# Mutating a minibinder against a putative ATP-dependent zinc protease

The starting design was a 94-residue minibinder that laid its third helix across strands and loops of its target, a putative ATP-dependent zinc protease domain-containing protein from Flavobacteriia. All structures, and all judgments of stronger, weaker or unchanged binding, were computed rather than measured.

Target sequence: MEVKQKKIIGRKDIISFPSFELEHVPVKIDSGAYSSSMHCQSIEIIEFGNKAQLRVVFLDKEIKGYTGKEVVFDEFKTKTVKSSNGIAQERFFVKGTASLFGESFETVFSLTERTGLRNPILLGRRLLNKRFLIDTAKTNCSYKYENK

Starting binder sequence: QEEEEEEEYRRLKREFERLQRERREARRRKREANGDDDYDDDYYDDDDDGWGSRQYQAALARLYFVPLSRRRQIRLLRFLIRTLRRMIRRIRRQ

Modelled complex:
Amino acid sequence: MEVKQKKIIGRKDIISFPSFELEHVPVKIDSGAYSSSMHCQSIEIIEFGNKAQLRVVFLDKEIKGYTGKEVVFDEFKTKTVKSSNGIAQERFFVKGTASLFGESFETVFSLTERTGLRNPILLGRRLLNKRFLIDTAKTNCSYKYENK
Amino acid sequence: QEEEEEEEYRRLKREFERLQRERREARRRKREANGDDDYDDDYYDDDDDGWGSRQYQAALARLYFVPLSRRRQIRLLRFLIRTLRRMIRRIRRQ
């Protein structure tokens, strides 16, 4: 059995999400969360018979990499997420790709509609597990690798 | 008439919520049988079950986010309940 070396990722980075048409956007690595999360300016449900689409505008104007483009999802998941206060909130989840260290990784993102977030994109353990070691003293490891 | 729809809605909503709890419990028991003790309810994870059909997810989205008549809510709840029962049976048979 061959053990492959895991790349080191820092506490935050600048990466791209090709499936969302986002380039060089700021992210935080969040080992406390299983699913990645992404802030959205808007999320609309469009009904088609007994099916539905999500139409999403990612991020906000103030965030580097904001496009204002509407991205459409035919496949999504709705889950109830319970906060520490016991309050239930329903959230949408979509599949997407993240580009890290010159490679593409498919993962799942929860969608949130919160303005003013300091860290609008969090990368969770579903993406990180078995792939990376986290060094909290480092930043922008993927960005530096891709722009060397 | 209208009272009958409201009572049926409440009955179905209680059953739907009960089945959601039952599904969560069935999944927790399966994880414990596999020795996975680090799963946390705050980090809901149902990737193992997949996302279900597009119709199931559309029904959930409509129930939670779209203003609907009681008749439409009742129809959605009946569909969701049937689907949840199948999901629970699948979890328990694996």
């Amino acid at each position: 059995m061959e053990v492959k070396q895991k790349k080191i990722i820092g506490r935050k980075d600048i990466i791209s999400f090709p499936s969302f048409e986002l380039e060089h956007v700021p992210v935080k690595i969040d080992s406390g969360a299983y699913s990645s999360s992404m802030h959205c300016q808007s999320i609309e449900i469009i009904e088609f018979g007994n099916k539905a689409q999500l139409r999403v505008v990612f991020l906000d104007k103030e965030i580097k990499g904001y496009t204002g483009k509407e991205v459409v999802f035919d496949e999504f998941k709705t889950k109830t997420v319970k906060s520490s206060n016991g309050i239930a909130q329903e959230r949408f989840f979509v599949k997407g790709t993240a580009s890290l260290f010159g490679e593409s990784f498919e993962t799942v993102f929860s969608l949130t509609e919160r303005t003013g977030l300091r860290n609008p994109i969090l990368l969770g353990r579903r993406l990180l597990n078995k792939r990376f070691l986290i060094d909290t003293a480092k930043t922008n490891c993927s960005y530096k690798y891709e722009n060397k | 008439q209208e009272e009958e729809e409201e009572e049926e809605y409440r009955r179905l909503k209680r059953e739907f919520e009960r089945l959601q709890r039952e599904r969560r419990e069935a999944r927790r028991r399966k994880r414990e049988a596999n020795g996975d003790d680090d799963y946390d309810d705050d980090y809901y994870d149902d990737d193992d079950d997949g996302w279900g059909s597009r119709q199931y997810q559309a029904a959930l989205a409509r129930l939670y986010f779209v203003p609907l008549s009681r008749r439409r809510q009742i129809r959605l709840l009946r569909f969701l309940i049937r689907t949840l029962r199948r999901m629970i049976r699948r979890i328990r048979r694996q």

Along that helix, Gln57, Ala61, Tyr64 and Phe65 covered a target surface that included Ile45, Phe76, Thr78, Glu90 and Phe92, while Arg62 paired with target Glu47. Trp51, in the binder's second helix, lay against target Phe93, Val94 and their neighbors. From a binder loop, Asp46 formed salt bridges with target Lys77 and Lys79.

Each candidate carried mutations in the binder and was compared with the parent, the best design up to that point.

## Gln57 to Gly and Tyr64 to Arg

As a result of Gln57 to Gly and Tyr64 to Arg, predicted affinity decreased sharply. Gln57 had rested on target Phe76 and Lys77 and hydrogen-bonded to the Thr78 backbone, while Tyr64 had covered target Thr78 and Glu90. The candidate could not be placed reliably. Glycine lacks a side chain and destabilizes helices, which may have contributed.

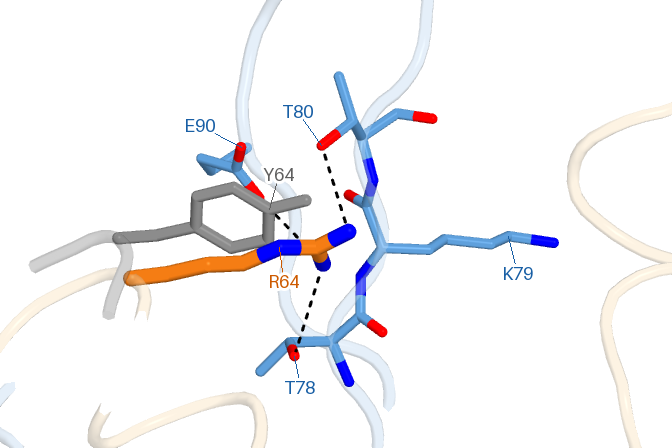
Tyr64 to Arg near target Thr78, Thr80 and Glu90, with the old side chain gray, the new one orange and target residues blue. Throughout, dashed lines are the polar contacts of just the one model drawn; only those that persist from model to model count as bonds in the text.

## Ala33 to Glu and Tyr64 to Arg

The modeled complex suggested that Ala33 to Glu with Tyr64 to Arg loosened binding. Position 33, in the first helix, made no lasting contact. Arg64 gained a hydrogen bond to target Thr80 and a salt bridge to Glu90 but left Thr78, and binder Ala61 and Gln55 lost contacts too. The new polar bonds apparently did not repay the lost packing.

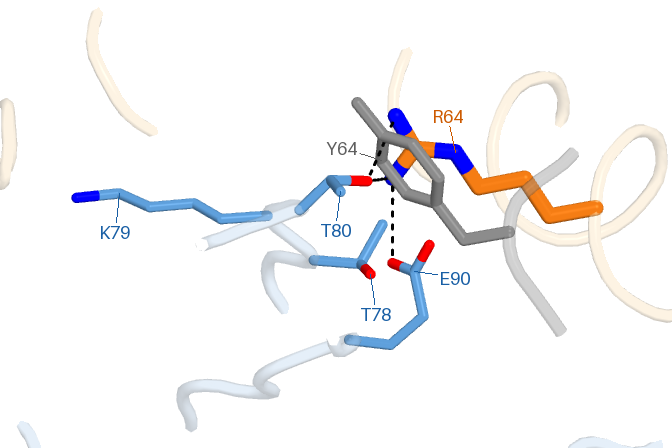
Tyr64 to Arg beside target Thr78, Thr80 and Glu90.

## Arg54 to Lys and Val66 to Asn

Given Arg54 to Lys and Val66 to Asn, predicted binding dropped. Arg54, in the third helix, had leaned on target Asp74 and Glu75, whereas lysine only grazed Asp74. In the following loop, Asn66 hydrogen-bonded to target Glu47, which valine had merely brushed. The two effects could not be separated.

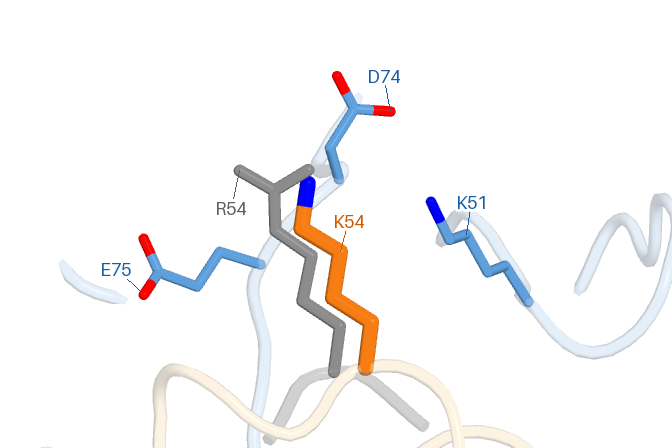
Arg54 to Lys near target Lys51, Asp74 and Glu75.

## Asp45 to Val and Gln57 to Ser

Computed engagement of the target waned with Asp45 to Val and Gln57 to Ser. No dependable complex emerged. The binder's loop residue Asp45 had only skimmed target Lys79, so the likelier cause was serine being too short to reproduce glutamine's bond to the target backbone.

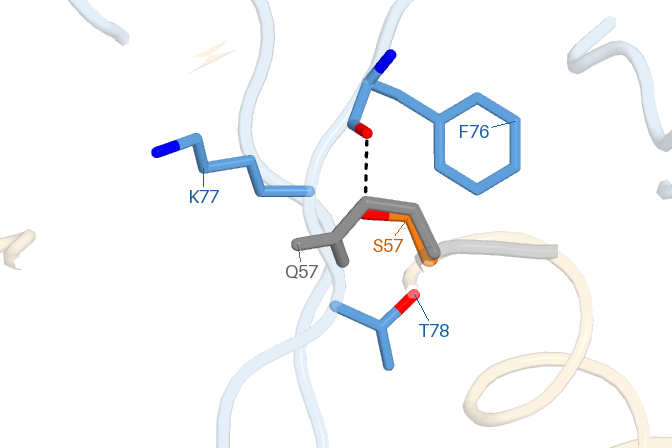
Gln57 to Ser beside target Phe76, Lys77 and Thr78.

## Lys30 to Leu and Phe65 to Pro

Following Lys30 to Leu and Phe65 to Pro, predicted affinity fell steeply. Lys30 had made no lasting contact, but Phe65 had nestled against target Ile45, Glu90 and Phe92. Proline removed that ring and may have distorted the helix end, although the candidate's placement was uncertain.

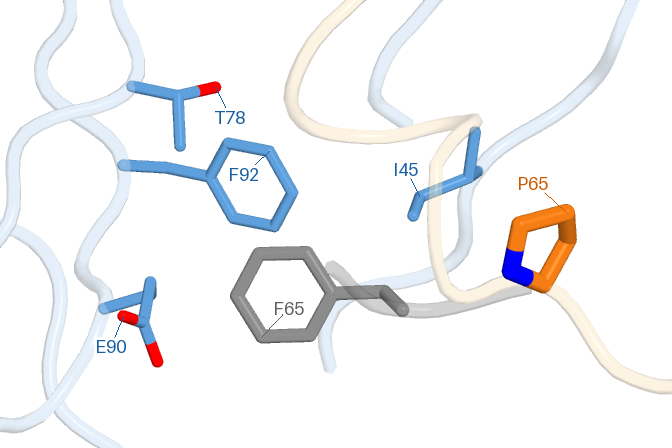
Phe65 to Pro, laid onto the earlier design's pose, near target Ile45, Glu90 and Phe92.

## Trp51 to Tyr and Arg54 to Lys

Modeling suggested that Trp51 to Tyr with Arg54 to Lys left binding about the same. Tryptophan had spanned target Phe76, Lys77, Phe93, Val94, Lys95 and Val108, and tyrosine held none of them steadily. Lys54 gained a salt bridge to target Glu75. The contacts did not explain why so broad a loss cost so little.

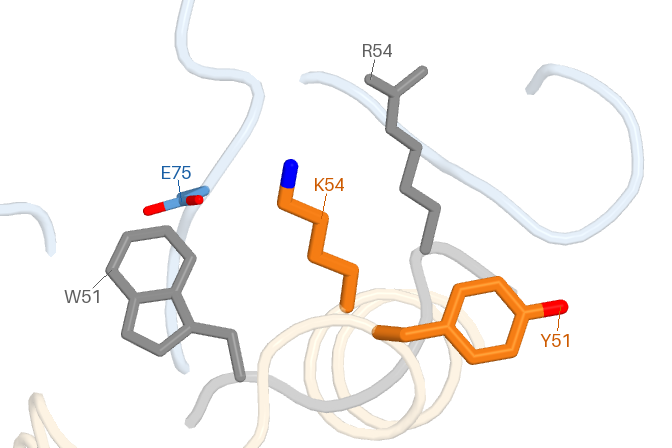
Trp51 to Tyr and Arg54 to Lys, with target Glu75 and the old binder laid onto the new pose.

## Arg54 to Lys and Gln55 to Asn

Predicted binding stayed roughly level given Arg54 to Lys and Gln55 to Asn. Lys54 kept target Asp74 but lost Glu75. Gln55 had rested on target Asn50, which the shorter asparagine scarcely reached. These polar contacts with the target's loops seemed to tolerate conservative changes.

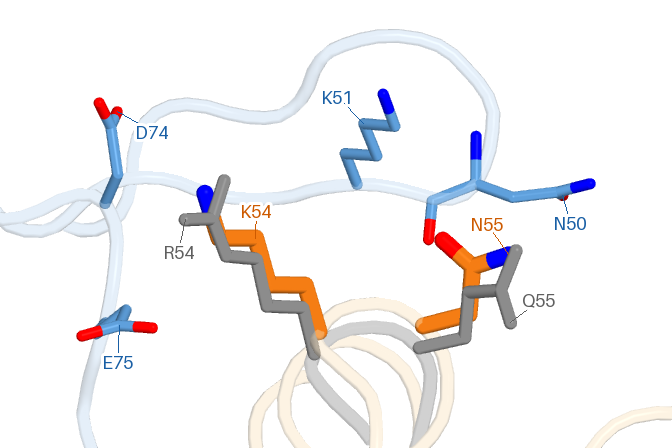
Arg54 to Lys and Gln55 to Asn near target Asn50, Lys51, Asp74 and Glu75.

## Asp46 to Arg and Phe65 to Tyr

Modeled engagement weakened in the candidate carrying Asp46 to Arg and Phe65 to Tyr. Its bound position was unresolved, but either mutation could have hurt. Arginine put positive charge where aspartate had paired with target Lys77 and Lys79, and tyrosine added a hydroxyl to a ring that had met nonpolar target Ile45 and Phe92.

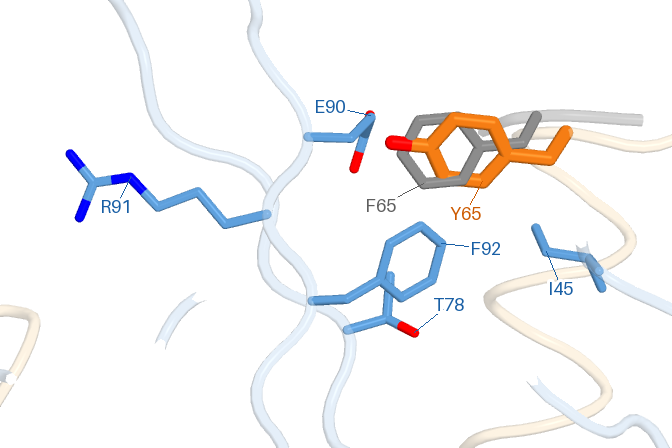
Phe65 to Tyr near target Ile45, Glu90 and Phe92.

## Gln55 to Ser and Arg62 to Asn

As a result of Gln55 to Ser and Arg62 to Asn, expected affinity decreased. Both original residues had touched target Asn50, and Arg62 had also bonded to target Glu47 and the backbone of Gly49 and Lys51. The shorter polar replacements perhaps offered little in exchange, though no trustworthy complex was available to check.

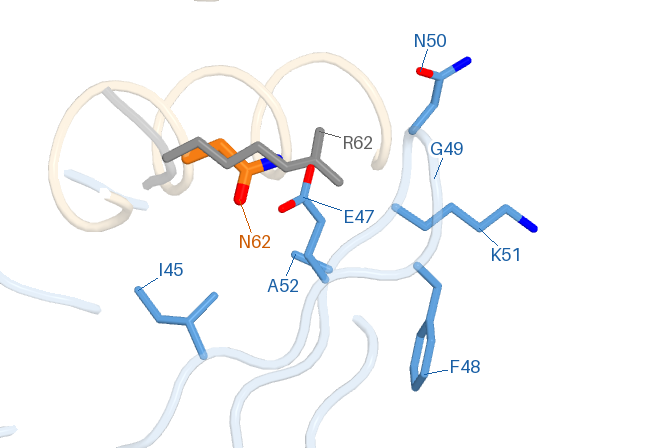
Arg62 to Asn near target Glu47, Gly49, Asn50 and Lys51.

## Asp46 to Glu and Phe65 to Tyr

The calculation indicated that Asp46 to Glu with Phe65 to Tyr loosened binding greatly. The candidate found no convincing placement even though position 46 kept its negative charge. That pointed toward the tyrosine hydroxyl, which is costly to bury without a partner, but glutamate's extra length was not ruled out.

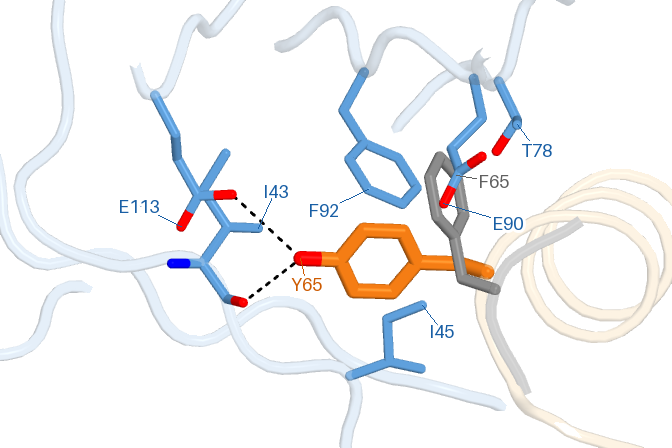
Phe65 to Tyr among target Ile43, Ile45, Phe92 and Glu113.

## Asp45 to Val and Phe65 to His

Given Asp45 to Val and Phe65 to His, predicted binding dropped a long way. The new contacts could not be established. Histidine is smaller and more polar than phenylalanine, so it plausibly made a poor partner for target Ile45 and Phe92.

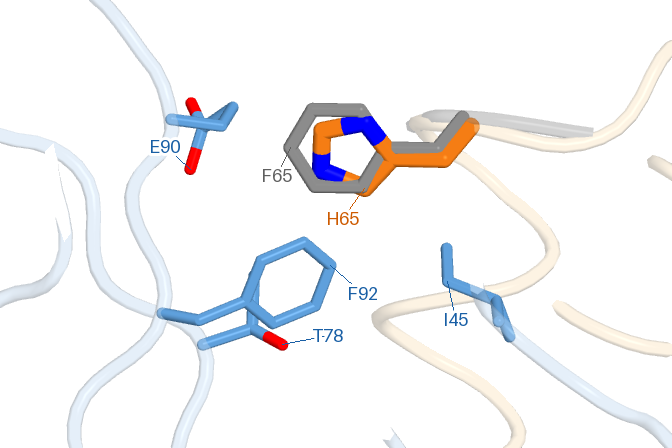
Phe65 to His near target Ile45, Glu90 and Phe92.

## Gln57 to Gly and Phe65 to Tyr

Computed engagement waned severely with Gln57 to Gly and Phe65 to Tyr. No reliable arrangement was found, perhaps because the third helix lost its bond to target Thr78 while its packing against Phe92 was also disturbed. The starting design was still the parent.

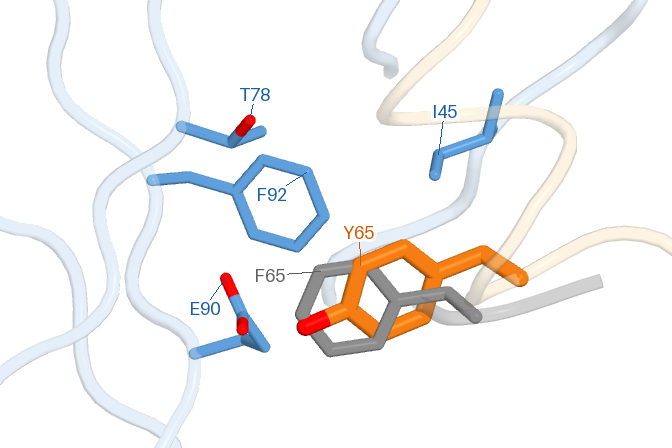
Phe65 to Tyr beside target Ile45, Thr78, Glu90 and Phe92.

## Gly52 to Lys and Arg62 to Leu

As a result of Gly52 to Lys and Arg62 to Leu, predicted affinity increased. Leu62 gave up arginine's polar bonds but still lay against target Glu47, which now formed a salt bridge with Arg72 in the binder's fourth helix. Position 52 made no lasting contact, though replacing glycine may have steadied the second helix. Both mutations were carried forward in the new parent.

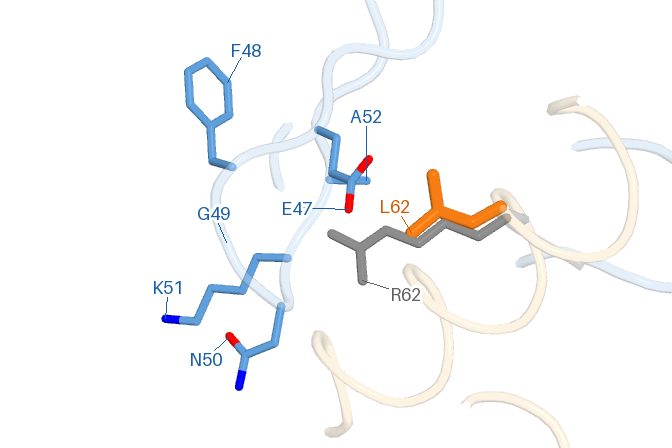
Arg62 to Leu near target Glu47, Gly49, Asn50 and Lys51.

## Gln55 to Glu and Tyr64 to Phe

The modeled complex suggested that Gln55 to Glu with Tyr64 to Phe tightened binding. Glu55 lost the parent's hydrogen bond to target Asn50 but touched both Asn50 and Lys51, whose positive charge may have suited it. Phe64 kept the packing on target Thr78 and Glu90, implying that the hydroxyl was dispensable. Neither mutation was tested alone, and both were kept.

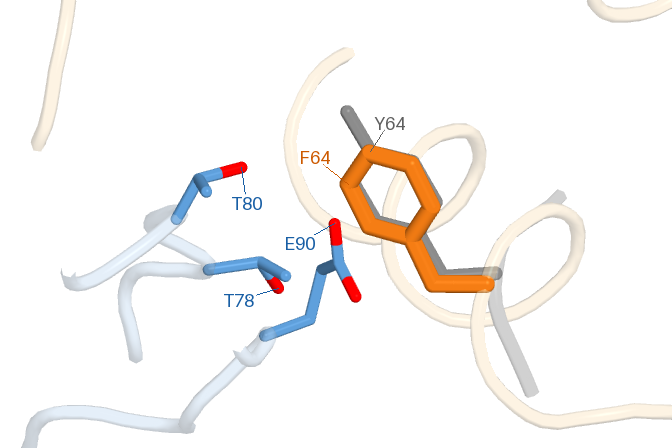
Tyr64 to Phe beside target Thr78, Thr80 and Glu90.

## Glu17 to Arg and Asp48 to Glu

Given Glu17 to Arg and Asp48 to Glu, predicted binding stayed about level. Position 17 remained out of steady contact, while the longer Glu48 reached from the second helix to target Lys95. That salt bridge may have done little more than replace interactions with water. The parent was retained.

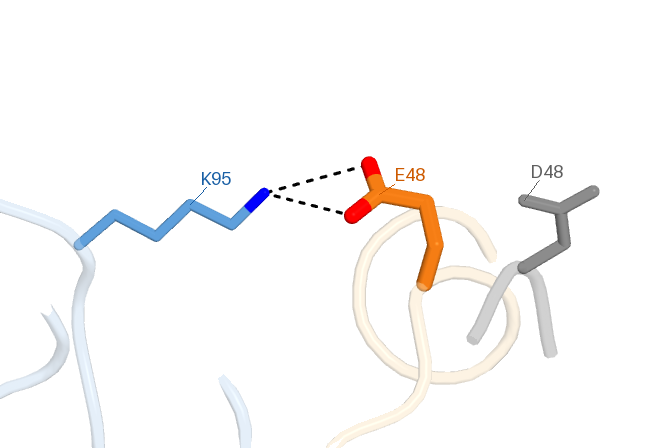
Asp48 to Glu beside target Lys95.

## Ser53 to Asn and Leu80 to Ala

Computed engagement intensified with Ser53 to Asn and Leu80 to Ala. Neither position 53, in a binder loop, nor position 80, in the fourth helix, touched the target consistently before or after, so the contacts left the gain unexplained. This candidate became the parent.

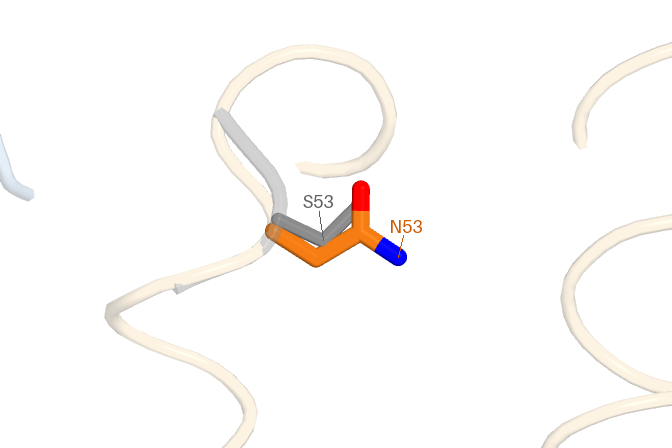
Ser53 to Asn, with no target residue close enough to be drawn.

## Phe65 to Arg and Arg72 to Gln

After Phe65 to Arg and Arg72 to Gln, predicted affinity decreased. Arg65 still met target Ile45 and Phe92, lost Glu90, and added a hydrogen bond to the Ile43 backbone and a salt bridge to Glu113. Gln72 lost the bridge to target Glu47. Losing that bridge, the aromatic ring or both apparently outweighed the gains, and the parent stood.

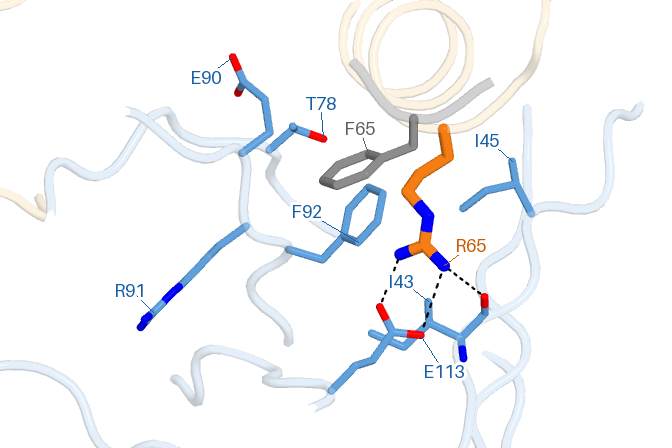
Phe65 to Arg among target Ile43, Ile45, Phe92 and Glu113.

## Asp40 to Leu and Trp51 to Lys

Modeling suggested that Asp40 to Leu with Trp51 to Lys loosened binding. In the parent, the loop residue Asp40 had touched target Tyr34 and paired with Arg125, while Trp51 had covered the patch around target Phe93. Neither replacement held a contact. Leucine could not form the salt bridge, and target Lys77 and Lys95 may have repelled the new lysine. Neither mutation was kept.

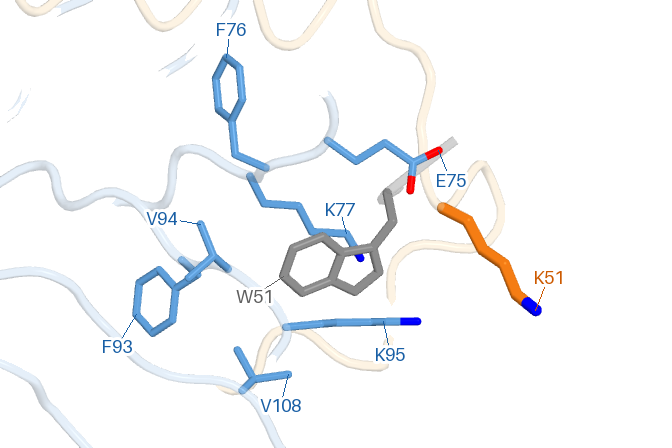
Trp51 to Lys near target Phe76, Lys77, Phe93, Lys95 and Val108.

## The final design and what the target favored

The best design combined Gly52 to Lys, Ser53 to Asn, Gln55 to Glu, Arg62 to Leu, Tyr64 to Phe and Leu80 to Ala. It was predicted to bind far better than the start, and its interface was modeled with confidence.

Final binder sequence: QEEEEEEEYRRLKREFERLQRERREARRRKREANGDDDYDDDYYDDDDDGWKNREYQAALALLFFVPLSRRRQIRLLRFAIRTLRRMIRRIRRQ

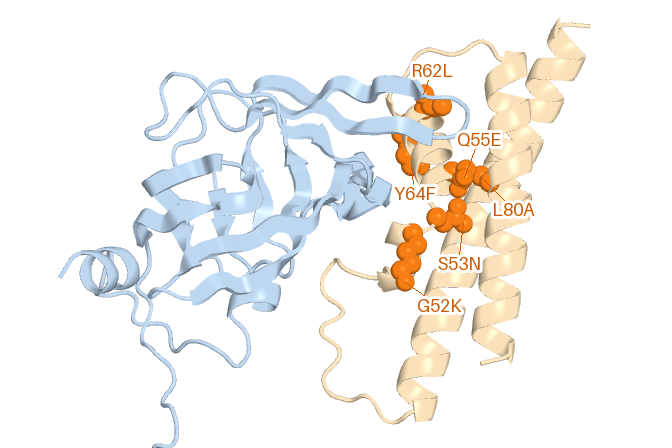
The final complex, with the target pale blue, the binder pale orange and side chains that differ from the start as orange spheres.

The predictions favored a binder anchored by its third helix, with Phe65 against target Ile45 and Phe92, an aromatic ring at position 64 over target Thr78 and Glu90, and Gln57 reaching the target's Thr78 backbone. Leu62 and Glu55 each belonged to a favored pair of mutations, and binder Arg72 took over the pairing with target Glu47. Around this core, the binder's loop aspartates 40, 42 and 46 met target Arg125 or Lys77. Binder Trp51 covered a broad patch, although one candidate with tyrosine there fared about as well.

The predictions disfavored candidates with proline, tyrosine, histidine or arginine at binder position 65, arginine at 64, glycine or serine at 57, asparagine at 62, lysine at 51, or a replacement for Asp40 or Asp46. Because mutations always came in pairs, each preference remained an inference. Overall, the predictions favored preserving the helix's nonpolar packing, and a new salt bridge or hydrogen bond was no assurance of a better design.